The starting design is a 76-residue helical minibinder set against a putative pre-16S rRNA nuclease from a candidate-phyla bacterium; the target shown may be one domain of that protein. Every structure and binding effect described here is predicted by computation, not measured.

Target sequence: MQKNKGKLLAIDFGDKNTGLAVTDLSRTMVFGRGVLRGYRRLEDLFEQILGICRDEEVTEVIFGVPGGRFGEDTPQVERMRDIGGRLEEYLGDVPVVFQDESFSSFEADAAKMDSGLRKKYSQHELAAMVILERYLQKEAW

Starting binder sequence: SAQVERFLRSLGIPPEELSPEIHDRISERVLKIAQSLGRNDRLHARAARRIKEAGAKSPEERLRILEAVIEEVERE

The binder sits mainly over the target's D24 to T28 loop and the strand that follows, M29 to F31. From binder helix 1, Q3, R6 and F7 meet target residues T28 to V30, with R6 also reaching E133 and L136. From helix 2, A34 rests against target M29 and F31, while L31 and Q35 touch target D114 and K120, respectively. From helix 3, L37, N40, D41 and H44 cover the target's loop, M29 and F31.

Each design makes one replacement in the running best, which is initially the starting design.

## Design 1: Q3V

Q: Binder Q3, in helix 1, touches target M29 and V30 and hydrogen-bonds to the V30 backbone. What does Q3V do?

A: Predicted affinity falls sharply, and the variant cannot be placed reliably on the target. Valine is shorter and has no polar side-chain group, so losing the hydrogen bond is a likely cause.

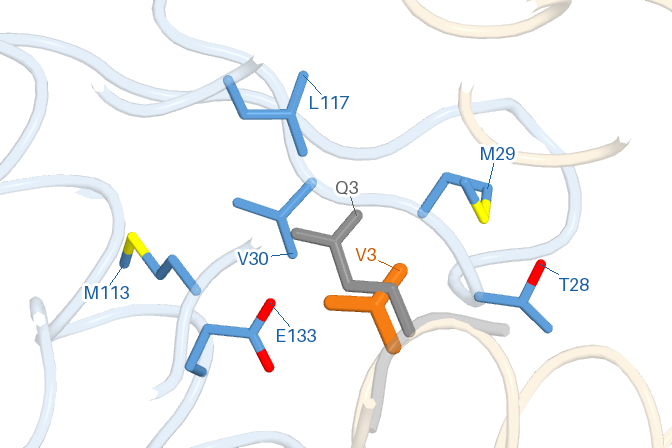
Q3V near target M29 and V30, with the old side chain in gray, the new one in orange and target residues in blue. Throughout, dashed lines are the polar contacts of just the one model drawn; some don't hold up in repeat predictions, and the text doesn't count them.

## Design 2: L31K

Q: Binder L31, in helix 2, lies against target D114. How does L31K compare?

A: It ranks about the same and is not kept. Lysine forms a salt bridge with D114, but the cost of taking both charges out of water may cancel the attraction.

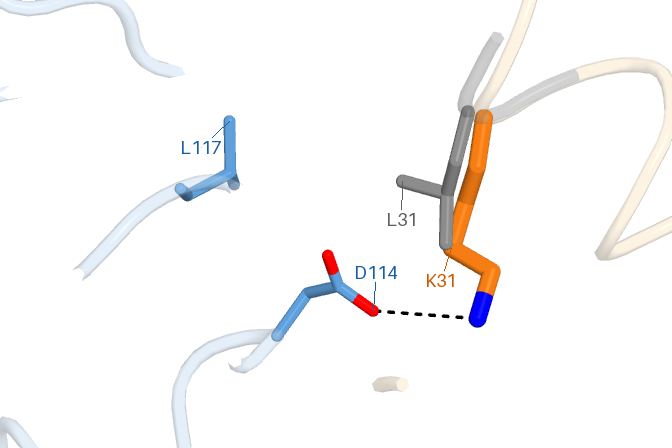
L31K with target D114 and L117.

## Design 3: H44Q

Q: Binder H44, in helix 3, rests on S26 in the target's loop. What follows from H44Q?

A: The modelled interaction gets weaker, although glutamine hydrogen-bonds to target D24, S26 and T28. The contacts do not explain the loss; perhaps these bonds only replace ones made with water.

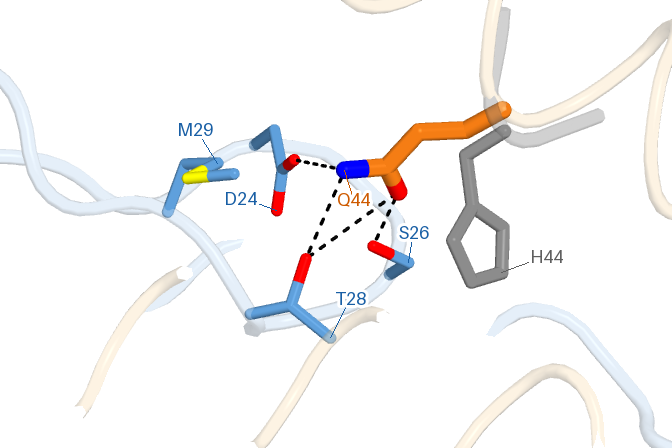
H44Q beside target D24, S26 and T28.

## Design 4: V69A

Q: Binder V69, in helix 4, has no consistent contact with the target. How does V69A fare?

A: It ranks better and becomes the running best. Alanine makes no lasting contact either, so the interface offers no explanation. Alanine suits a helix better than valine does, which may help the binder hold its fold.

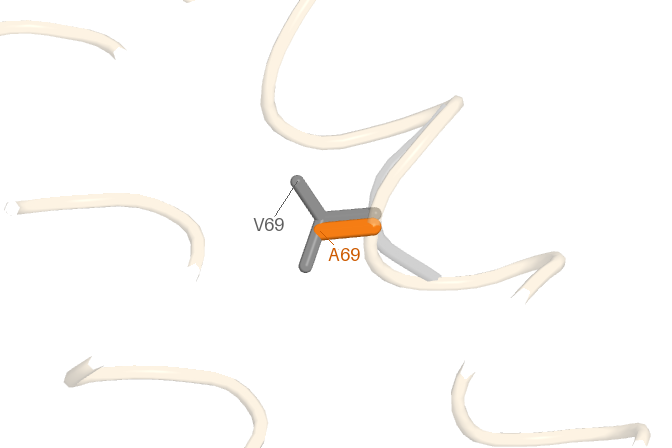
V69A, with no target residue close enough to draw.

## Design 5: Q3R

Q: In the running best, now carrying V69A, binder Q3 touches target M29 and hydrogen-bonds to the V30 backbone. What happens with Q3R?

A: Predicted affinity is lower. Arginine keeps the M29 contact but loses the hydrogen bond. It can donate such bonds, so its length and geometry probably suit this strand less well than glutamine's.

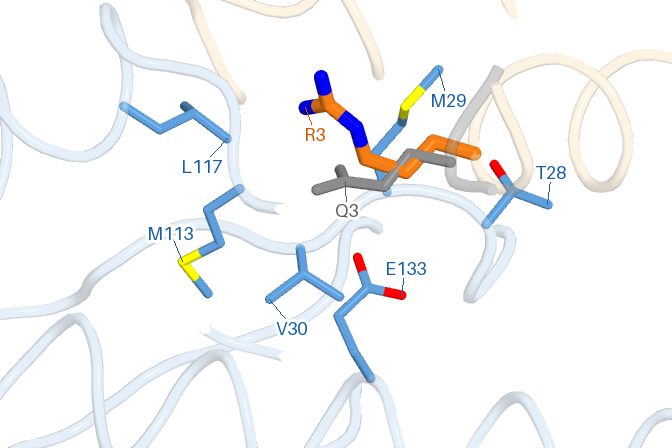
Q3R near target T28, M29 and V30.

## Design 6: Q3L

Q: Binder Q3 still lies against target M29 and bonds to the V30 backbone. What is the effect of Q3L?

A: The design ranks far worse, with no dependable binding arrangement. Leucine is close to glutamine in size but has no amide. Together with valine and arginine, it suggests that this position needs a well-placed hydrogen bond more than bulk.

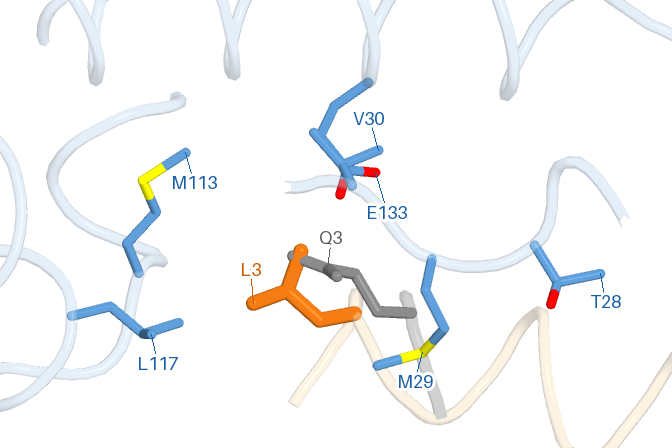
Q3L near target T28, M29 and V30.

## Design 7: A34K

Q: Binder A34, in helix 2, sits against target M29. What does A34K change?

A: The modelled interaction gets much weaker, and the binder's placement becomes uncertain. A long, charged side chain probably cannot fit where a methyl group meets this nonpolar surface.

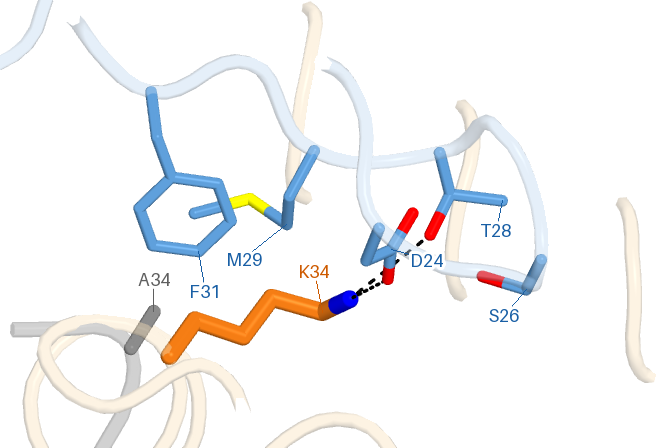
A34K with target D24, M29 and F31.

## Design 8: R6E

Q: Binder R6, in helix 1, hydrogen-bonds to the target's T28 backbone, touches T28 and L136, and forms a salt bridge with E133. How does R6E compare?

A: Predicted affinity falls steeply, and no trustworthy complex emerges. Glutamate would bring a negative charge toward E133 and cannot donate a hydrogen bond, so it likely forfeits both kinds of polar attachment.

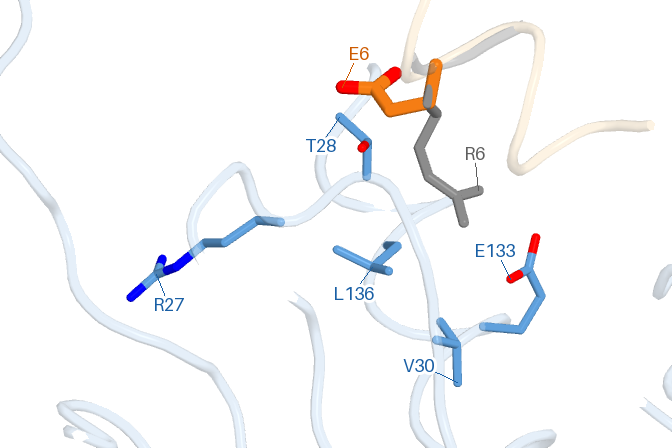
R6E, laid onto the earlier design's pose, near target T28, E133 and L136.

## Design 9: F7Y

Q: Binder F7, in helix 1, leans on target M29. What comes of F7Y?

A: It ranks far worse. Tyrosine touches target T28 instead, and binder A34 also loses M29. Binder H44 gains contact with M29 and hydrogen bonds to target D24 and S26. The added hydroxyl seems to shift the interface, and the new bonds apparently cannot make up for the lost packing.

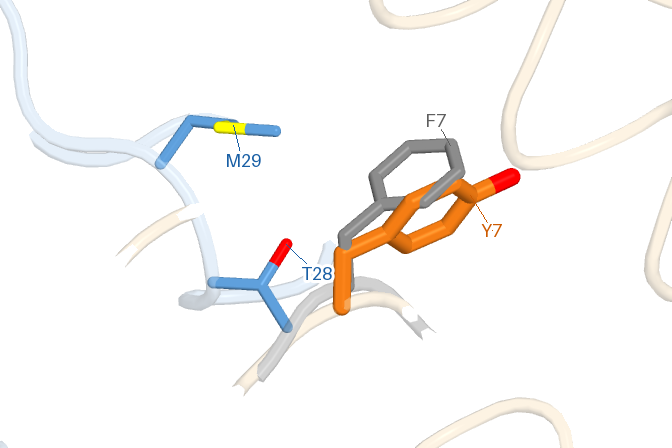
F7Y beside target T28 and M29.

## Design 10: L37I

Q: Binder L37, in helix 3, contacts target D24 and F31. What does L37I do?

A: Predicted affinity rises, and L37I joins V69A in the running best. Isoleucine touches the same target residues, so the contacts alone do not account for the gain. It has leucine's size but branches closer to the backbone, which may give a snugger fit.

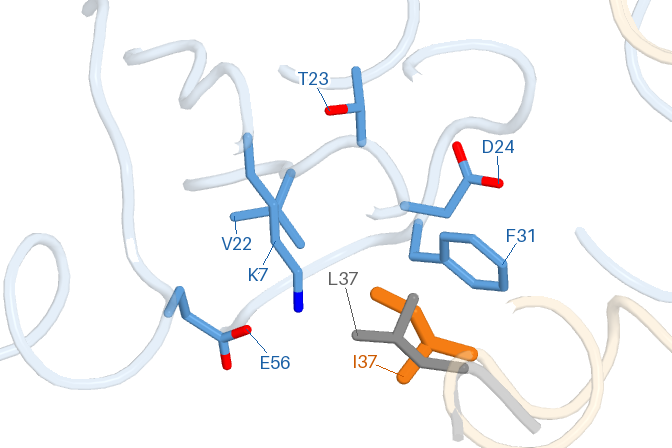
L37I with target K7, D24 and F31.

## Design 11: S58T

Q: Binder S58 lies in a loop and makes no regular contact with the target. How does S58T fare?

A: Predicted affinity is essentially unchanged, and serine stays. Threonine does not engage the target either, and a similar side chain away from the interface probably alters little.

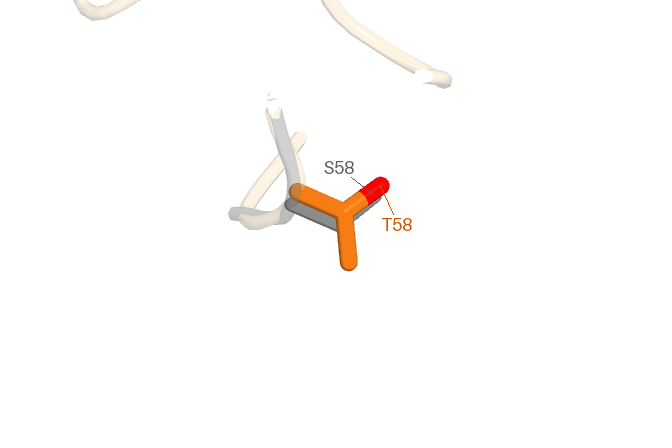
S58T, with no target residue near enough to show.

## Design 12: N40Q

Q: Binder N40, in helix 3, hydrogen-bonds to target D24 and touches M29 and F31. What happens with N40Q?

A: The modelled interaction gets stronger, so the running best becomes V69A + L37I + N40Q. Glutamine keeps these contacts and also nestles against D24. Its extra methylene likely improves packing while preserving an amide that can donate to the aspartate.

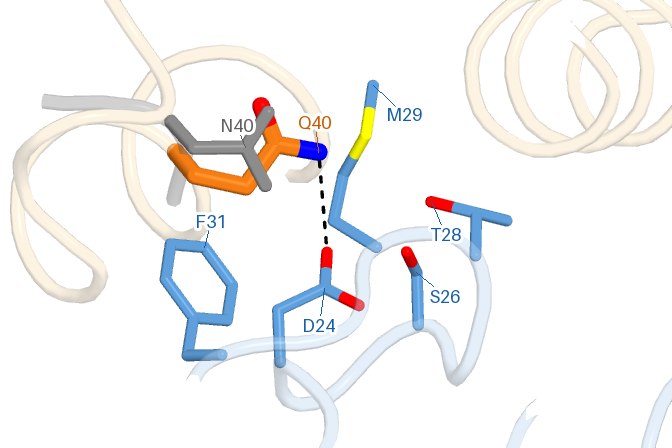
N40Q among target D24, M29 and F31.

## Design 13: A34I

Q: Binder A34 remains against target M29. What is the effect of A34I?

A: Predicted affinity is far lower, and the variant finds no convincing position on the target. Isoleucine is nonpolar, yet it fares like lysine here. The shared problem is probably size, with helix 2 too close to M29 to admit either.

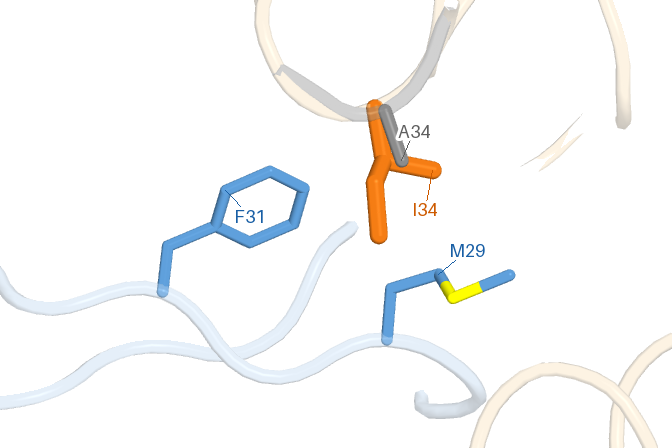
A34I, laid onto the earlier design's pose, beside target M29 and F31.

## Design 14: Q40E

Q: Binder Q40 hydrogen-bonds to target D24 and fits against D24, M29 and F31. How does Q40E compare?

A: It ranks far worse. Glutamate keeps the packing but loses the hydrogen bond and places a negative charge next to D24. Since the shape hardly changes, exchanging a donor for a repelling charge is the likely cause.

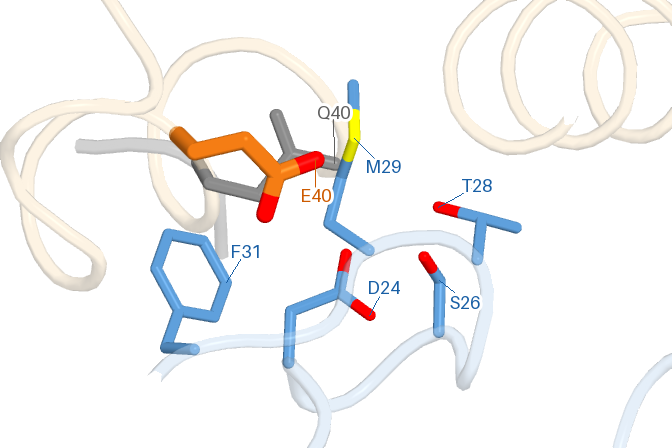
Q40E among target D24, M29 and F31.

## Design 15: I37V

Q: In the running best, binder I37 touches K7 of the target as well as D24 and F31. What does I37V change?

A: Predicted affinity falls. Valine holds on to F31 but no longer reaches K7 or D24. It branches as isoleucine does but is a carbon shorter, suggesting that reach matters along with shape.

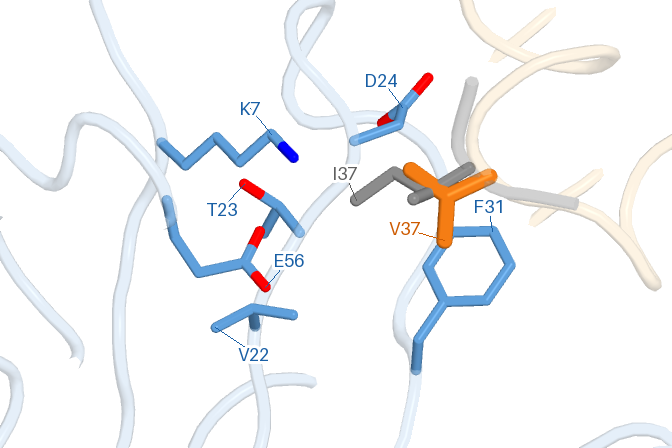
I37V with target K7, D24 and F31.

## Design 16: Q40Y

Q: Binder Q40 bonds to target D24 and lies against D24, M29 and F31. What follows from Q40Y?

A: The modelled interaction gets weaker. Tyrosine touches the same residues but hydrogen-bonds to target T28 instead of D24. Binder Q3 loses its bond to the target's V30 backbone, and binder F7 loses target M29, so the bulky ring may be displacing helix 1.

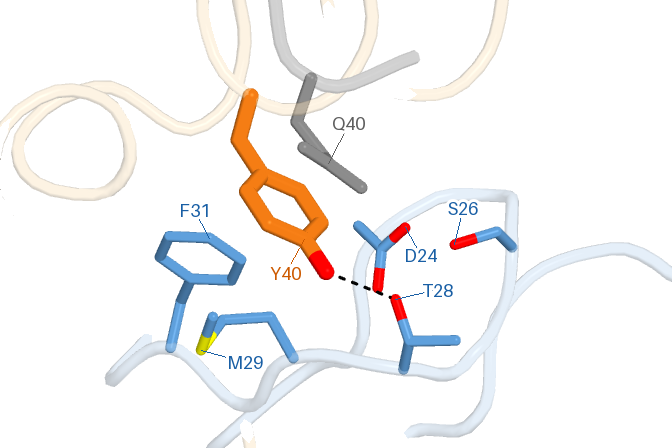
Q40Y near target D24, T28, M29 and F31.

## Design 17: R6W

Q: Binder R6 still bonds to the target's T28 backbone, pairs with E133 and touches T28 and L136. What does R6W do?

A: The design ranks far worse, and its position on the target is unresolved. Tryptophan offers a broad surface for L136 but no charge for E133. As with glutamate, the loss of arginine's positive charge and flexible reach is a plausible cause.

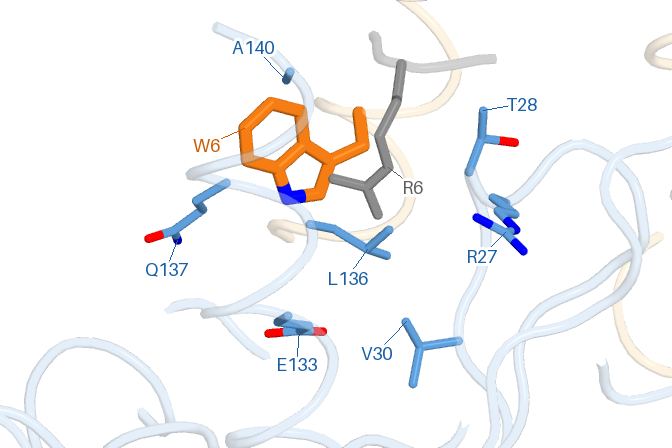
R6W near target T28, E133 and L136.

## What this target wants from a binder

The overall best design carries V69A + L37I + N40Q. It ranks far better than the start, and its interface is predicted with confidence.

Final binder sequence: SAQVERFLRSLGIPPEELSPEIHDRISERVLKIAQSIGRQDRLHARAARRIKEAGAKSPEERLRILEAAIEEVERE

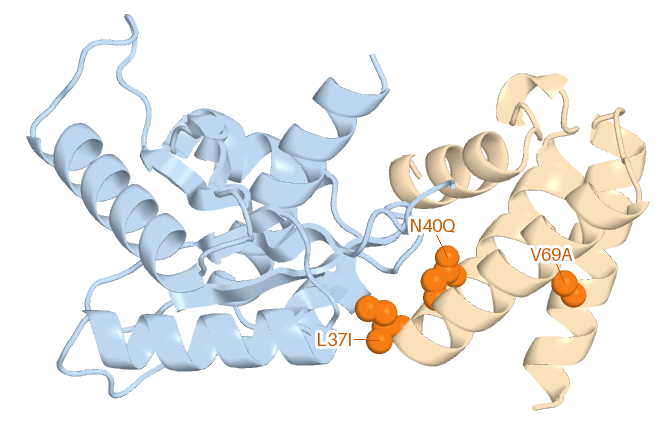
The final complex, with the target in pale blue, the binder in pale orange and the side chains that differ from the start as orange spheres.

In binder helix 1, the predictions favor glutamine at position 3 for the target's V30 backbone and arginine at 6 for its T28 backbone and E133. Around target M29, they favor phenylalanine at binder position 7 and a small alanine at 34.

In helix 3, they favor isoleucine at 37, reaching target K7, D24 and F31, and glutamine at 40, a neutral donor to D24 that also fits against M29 and F31. Histidine is preferred to glutamine at 44, beside target S26. Binder D41 bonds to the target's L25 backbone and forms a salt bridge with its K7 despite lying near D24, but it was never varied. Away from the interface, alanine is preferred to valine at 69.

The predictions argue against nonpolar side chains or arginine at binder position 3, giving up the positive charge at 6, a hydroxyl at 7, bulk at 34, shortening 37, and an acid or large ring at 40. New hydrogen bonds or salt bridges do not by themselves raise predicted affinity; the interface gains here come from subtle changes of shape that keep existing contacts.